The target is an ATPase from Bacteroidales.

Target sequence: MEVDFVVTDDDGYTSYYQVAWTTMQPETLERELASLRAIKDSNPKYLLTTDIDLNPVYDGIRKLNVADWLLQGNDR

Starting binder sequence: MIEMTEKDLKEARKILSESSSEDLREAFELIRELKEKNPDLARKYGKLIIKGFITGEPDELREILKEVREELQ

Predicted starting complex, target first:
Amino acid sequence: MEVDFVVTDDDGYTSYYQVAWTTMQPETLERELASLRAIKDSNPKYLLTTDIDLNPVYDGIRKLNVADWLLQGNDR
Amino acid sequence: MIEMTEKDLKEARKILSESSSEDLREAFELIRELKEKNPDLARKYGKLIIKGFITGEPDELREILKEVREELQ
């Protein structure tokens, strides 16, 4: 089980990103979250999809719209 | 799993910015069209296209989009 991306900043802090086209189906959402939940550290974890929603948080995992994230519309 | 630095990510976003958001929109519209024909392939290629934009790999994106267009005829 592994996430799609691991990003490390200059200070050595790590963030994790899982990518899916959509997670509107519950089974898909649970599968994508499982990869992030398997990482048992306190580093930030993000789920990036094309979904347009209120950016919910699942057990500390922040769901973001990937187009907004790519175009720097959201917090980074 | 792809390992990136924050510097790599900033560079990829700069590349996307220079090519405009129109390329992102056009790529996503192709995936929406593929979804009508083959939803499983659309999910596969949709994920690959998103990852290609994140890594800033224009040759990889071009190849993926070529495959999507071939599926659409």

All structures and effects described here are predictions from a structural model, plausible but unverified by experiment.

## Design 1

E3N+F28E+I54V is compared with the starting binder, the reference until a design improves on it. Predicted verdict: loss. The binder's Phe28 lies against target Trp21, Thr50 and Val66, whereas Glu28 reaches only Trp21. Val54 keeps the isoleucine's contacts with target Phe5 and Trp69, and position 3 remains peripheral. Reduced nonpolar packing at position 28 may contribute, but the mutations cannot be separated.

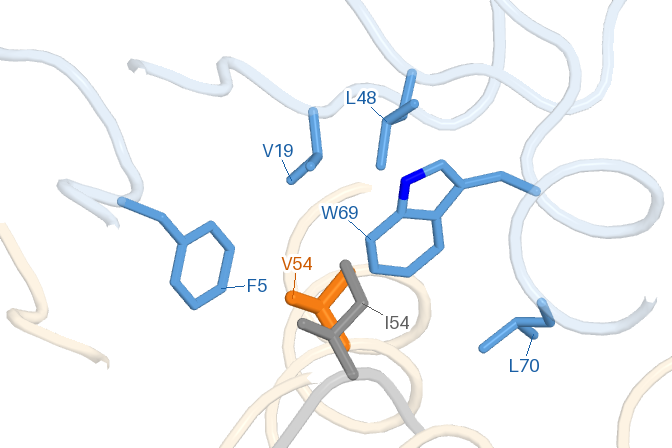
I54V beside target Phe5 and Trp69, with the old side chain gray, the new one orange and target residues blue. Dashes in these pictures mark polar contacts in a single prediction; some don't hold up in repeat predictions, and the text doesn't count them.

## Design 2

The sequence containing K14R+I54V+I64T is predicted to bind far more loosely, with no reliable placement on the target. Of the binder residues replaced, only Ile54 makes steady contact, with target Phe5 and Trp69. A polar threonine at position 64 might disturb the binder's own helical packing, though the contacts cannot establish this.

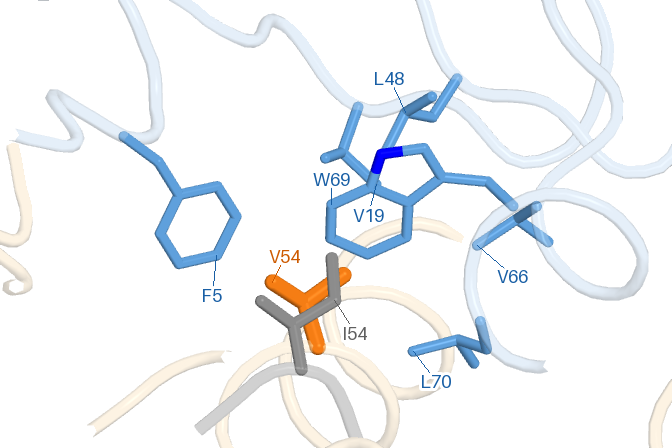
I54V with target Phe5, Val66 and Trp69.

## Design 3

Introduced into the binder, E3L+I54L+T55V severely compromises predicted affinity. In the reference, Ile54 and Thr55 both rest on target Phe5; the mutant has no dependable pose. All the new side chains are nonpolar, which suggests that hydrophobicity alone does not ensure a fit.

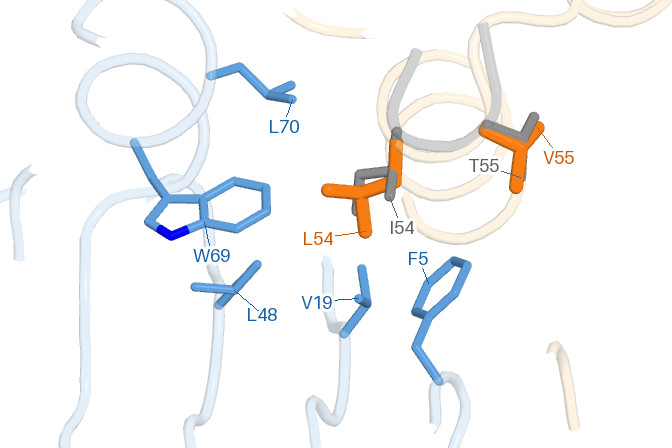
I54L+T55V with target Phe5, Val19 and Trp69.

## Design 4

For M1L+E6M+I31M, the predicted verdict is neutral, and the reference stands. The binder's Met6 removes a negative charge beside target Asp9, preserves the backbone hydrogen bond to Thr8 and reaches Val7. Leu1 adds a backbone hydrogen bond to target Glu2, and Met31 takes over the contact with target Trp21. These gains may be offset by lost contacts with target Leu71 and the backbone of Trp69.

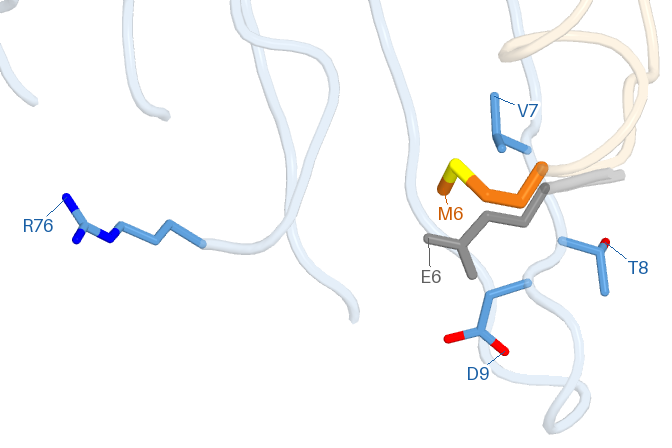
E6M with target Val7, Thr8 and Asp9.

## Design 5

The sequence containing M1W+L16F+I54V is expected to bind much more loosely. The larger binder residues find new partners, Trp1 reaching target Tyr16 and Phe16 reaching target Ala67, while Val54 keeps the old ones. However, binder Leu24 loses target Leu70, and binder Phe28 loses target Val66. Added bulk may gain local contact at the expense of the fit nearby.

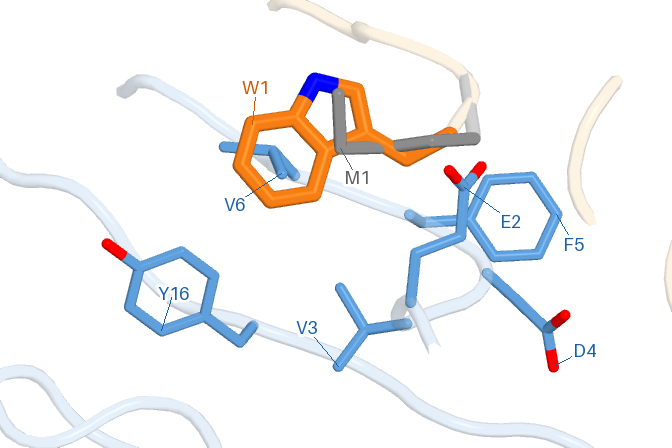
M1W with target Glu2, Val3, Val6 and Tyr16.

## Design 6

In the binder, R13L+F28L+I50M gives a sharply reduced computed affinity, and no trustworthy complex emerges. The reference's Arg13 hydrogen-bonds to the backbone of target Trp69, which a leucine side chain cannot do. Its Phe28 and Ile50 both cover target Trp21 and Val66, so changing them together may unsettle a shared patch.

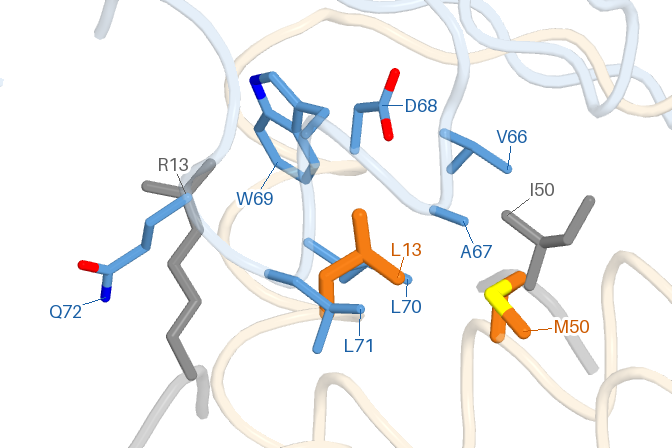
R13L+I50M laid onto the reference pose, with target Val66, Trp69 and Leu70.

## Design 7

The modelled verdict on E6Q+L9M+L24F is a loss. Binder Leu24 nestles against target Ala67, Leu70 and Leu71, but Phe24 only grazes Val66, suggesting that the rigid ring fits poorly. Gln6 removes the like charge near target Asp9, and Met9 adds contacts with target Val7 and Tyr17, without rescuing the combination.

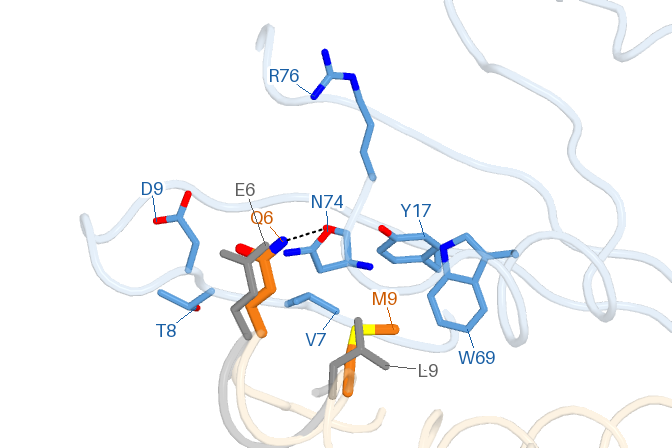
E6Q+L9M with target Val7, Asp9, Tyr17 and Trp69.

## Design 8

The sequence containing E3I+F28I+I31V is predicted to bind more loosely. Binder Ile28 retains target Trp21 and Thr50 but loses Val66. Val31 still meets target Trp21, and Ile3 stays at the margin. Shrinking two neighbors of the same tryptophan plausibly leaves its broad ring less well covered.

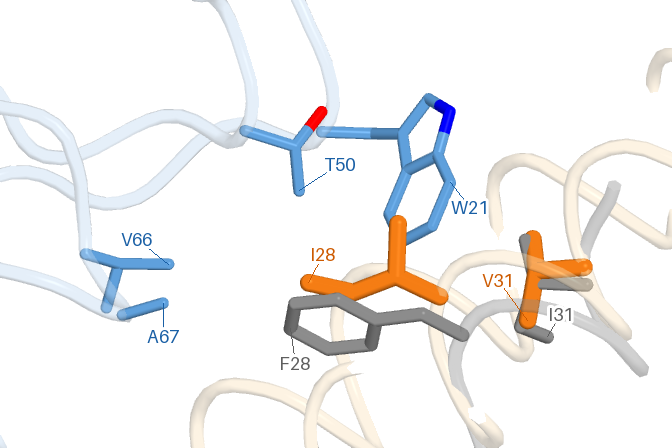
F28I+I31V with target Trp21, Thr50 and Val66.

## Design 9

Introduced into the binder, M1S+E6M+I31M improves predicted affinity, and this design becomes the reference. Ser1 exchanges methionine's packing against target Glu2 and Val6 for a hydrogen bond to the backbone of Val3. Met6 again removes the like charge beside target Asp9, and Met31 stays on target Trp21.

Design 4 differs only in having Leu1, so serine is the favored residue of the two in this setting. A small polar side chain probably suits the available backbone of the target's loop. The individual contributions of the two methionines remain unknown.

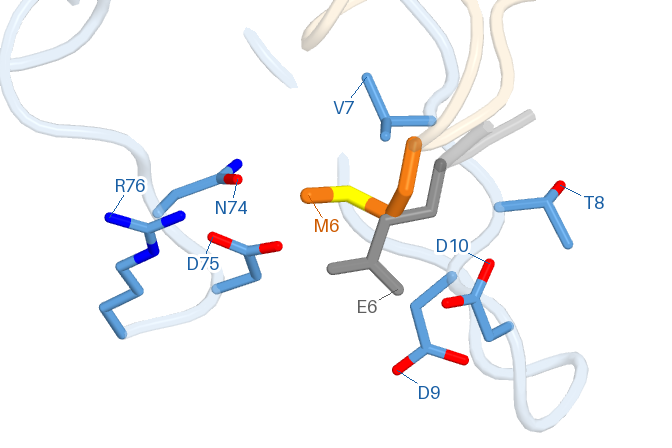
E6M with target Thr8, Asp9 and Asp10.

## Design 10

M4F+M6R+L9M is assessed against the new reference. Predicted verdict: a large loss, with no credible bound arrangement. The binder's Met4 and Met6 normally pair through their backbones with the target strand carrying Val6 and Thr8, while Leu9 touches target Val7 and Trp69. Arg6 could in principle attract target Asp9, but altering these side chains together may disrupt the strand pairing.

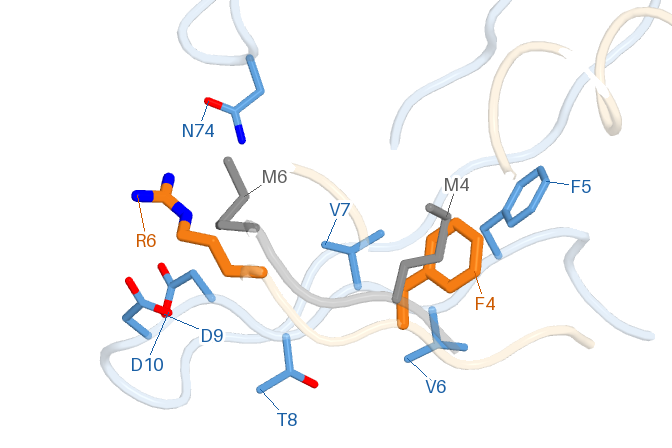
M4F+M6R with target Phe5, Val7 and Asp9.

## Design 11

The sequence containing L16I+R43Y+I54A binds far more loosely in the model. Binder Tyr43 engages target Thr28, Arg31 and Glu32, hydrogen-bonding to the last, where arginine made only glancing contact. Yet Ala54 loses target Val66 and Trp69, keeping just Phe5, and Ile16 loses target Leu70. The missing hydrophobic packing appears to outweigh the additions at the edge.

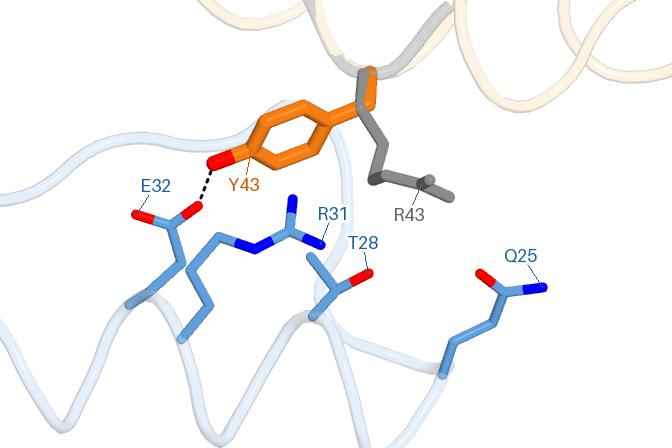
R43Y with target Thr28, Arg31 and Glu32.

## Design 12

Placed in the binder, E3R+S17R+E60R gives an improved computed affinity and is carried forward into the reference. Direct contacts explain little: Arg3 brushes target Val6 as glutamate did, Arg17 gains a faint touch on target Leu71, and position 60 has no steady partner before or after. The binder becomes considerably more positive, which may favor long-range attraction to this acidic target.

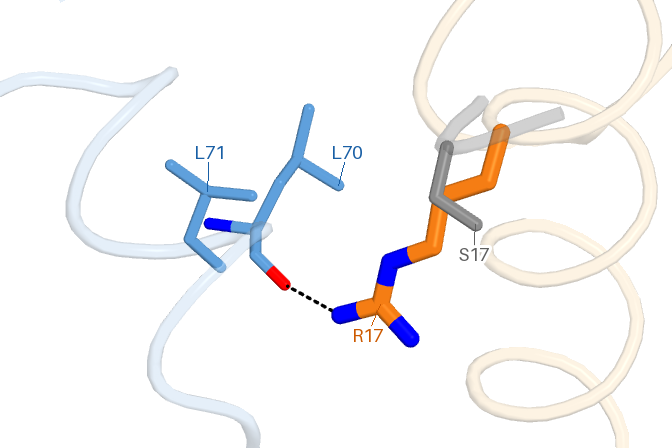
S17R with target Leu70 and Leu71.

## Design 13

For K14R+R43E+I54V, the computed verdict is neutral, leaving the reference unchanged. Binder Glu43 turns a like-charge approach to target Arg31 into a salt bridge, but lies near the negative Glu32. Val54 loses target Val66, and Arg14 makes no steady contact, so small effects may cancel. Tolerance of K14R+I54V here casts suspicion on I64T in design 2, although the backgrounds differ.

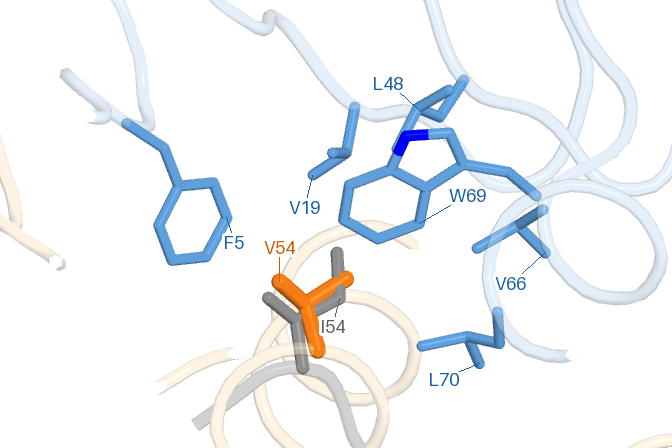
I54V with target Phe5, Val66 and Trp69.

## Design 14

The sequence containing T5L+L9R+T55V is predicted to bind much more weakly. Binder Arg9 keeps target Trp69 but loses Val7, bringing charge into a nonpolar site. Leu5 gains target Val6, and Val55 remains on target Phe5. Farther along, binder Ile2 loses both its backbone pairing with target Asp4 and its contact with Phe5, suggesting that the end of the binder's strand loosens.

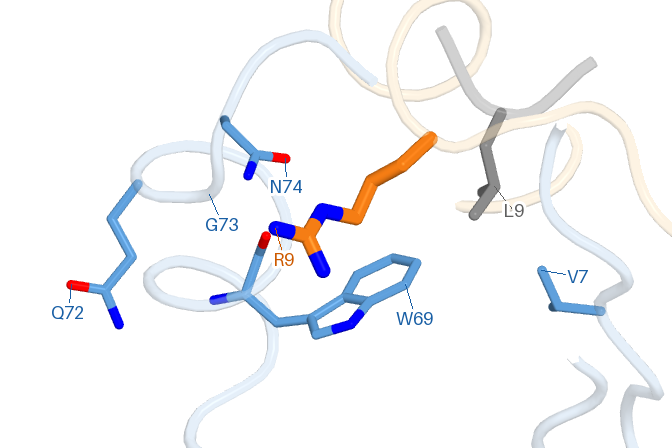
L9R with target Val7 and Trp69.

## Design 15

Introduced into the binder, L16W+R43E+G46I greatly compromises modelled affinity. Trp16 loses leucine's contact with target Leu70, and Glu43 forms no salt bridge here. Ile46 presses on target Trp21, which glycine scarcely reached, but binder Ile49 loses that ring and Ile50 loses target Ala20. The larger side chains may displace existing packing.

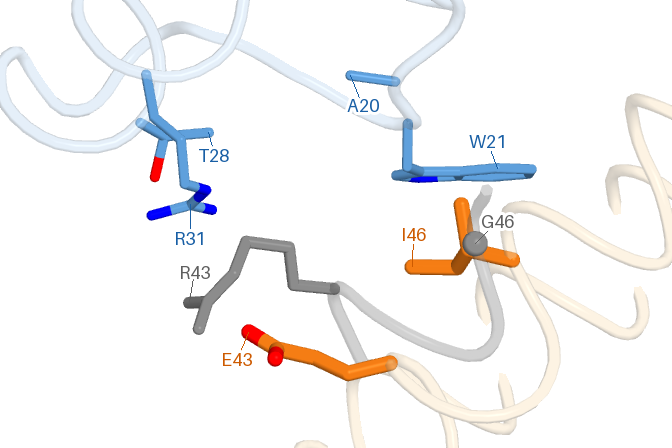
R43E+G46I with target Ala20, Trp21 and Arg31.

## Design 16

The predicted verdict on F28E+A42M+R43E is neutral, and the reference is retained. Binder Glu28 gives up target Thr50 but keeps Trp21, which Met42 now just reaches. Glu43 again bridges to target Arg31 while lying near Glu32. Phe28 is therefore replaceable in this setting, perhaps because the salt bridge compensates for reduced packing.

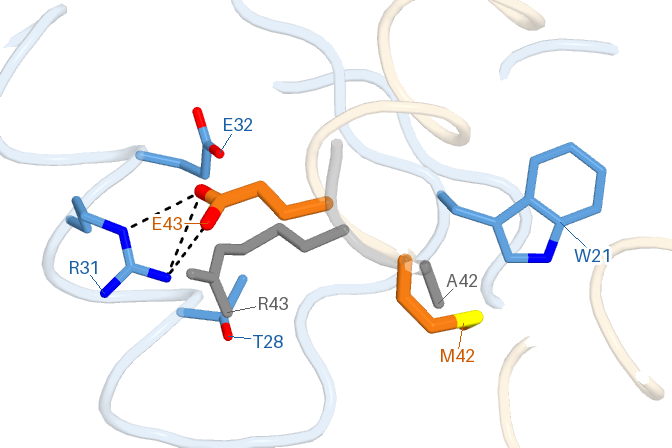
A42M+R43E with target Trp21, Arg31 and Glu32.

## Design 17

The sequence containing S1A+T5H+K47I is expected to bind far more loosely, and its position on the target is uncertain. In the reference, Lys47 forms salt bridges with target Asp4 and Glu32 and a hydrogen bond to the backbone of Val19. An isoleucine side chain can supply none of these, and Ala1 lacks the hydroxyl that bonds to target Val3. Either loss could matter, and an effect of His5 cannot be excluded.

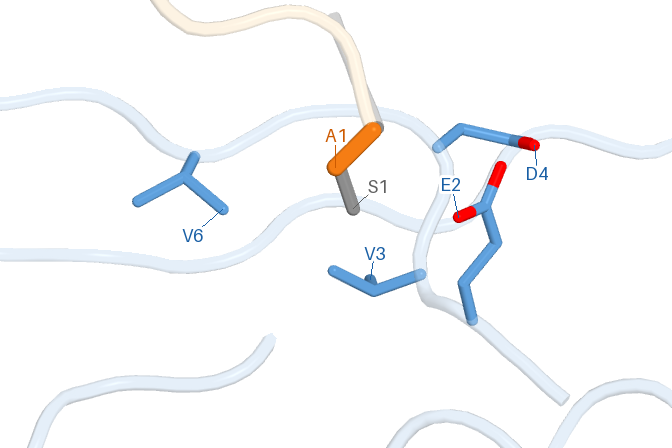
S1A with target Glu2, Val3 and Asp4.

## Design 18

In the binder, L9Q+K35L+K51R lowers predicted affinity. Gln9 retains target Trp69 but loses Val7, as Arg9 did. Arg51 preserves lysine's salt bridge with target Asp4 and its contact with Phe5, but no longer packs against the aspartate, while Leu35 settles on target Thr22. Poorer nonpolar contact at position 9 is a plausible contributor.

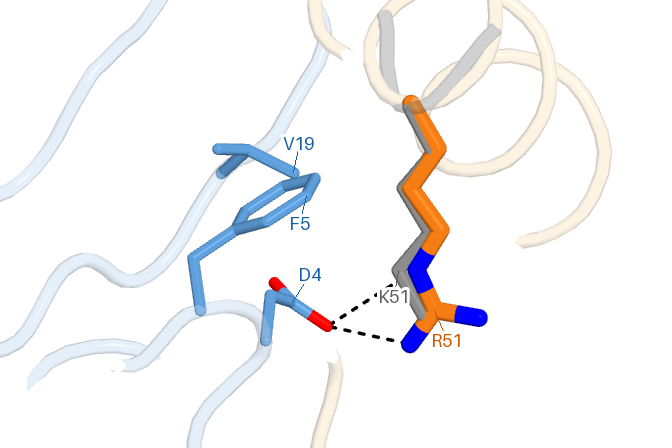
K51R with target Asp4, Phe5 and Val19.

## What the target asks of a binder

The best predicted binder is design 12, which carries M1S+E3R+E6M+S17R+I31M+E60R relative to the start.

Final sequence: SIRMTMKDLKEARKILRESSSEDLREAFELMRELKEKNPDLARKYGKLIIKGFITGEPDRLREILKEVREELQ

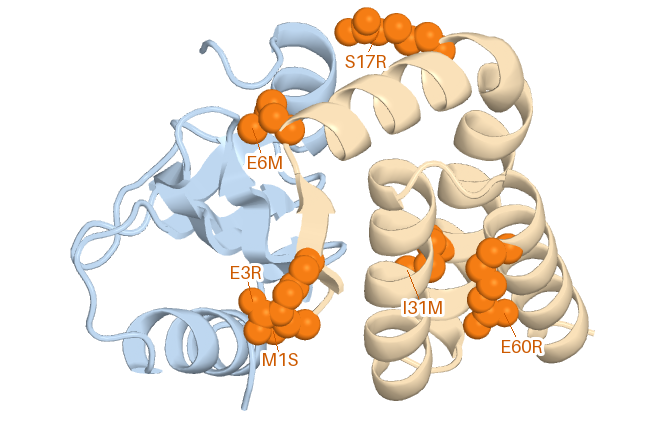
The final complex, with the target pale blue, the binder pale orange and side chains that differ from the start as orange spheres.

The predictions favor a binder whose backbone at positions 2, 4 and 6 pairs with target Asp4, Val6 and Thr8, preceded by a small hydrogen-bonding residue at position 1. Around this pairing they favor well-fitted nonpolar side chains: Leu9 on target Val7 and Trp69, Leu16 on target Leu70, and Ile54 on target Phe5, Val66 and Trp69. Binder Phe28, Met31, Ile49 and Ile50 surround target Trp21. Valine at 54 and glutamate at 28 are each tolerated in a design that also has Glu43.

The favored charges are binder Lys47 and Lys51 facing target Asp4, with Lys47 also reaching Glu32, along with extra positive charge outside the main contacts. The predictions disfavor combinations that make position 9 polar, reshape Leu16, enlarge positions 24 or 46, cut Ile54 to alanine or remove the charge at 47. Because those mutations come in groups, each warning is an inference, but together they suggest that new contacts seldom repay the disruption of established ones.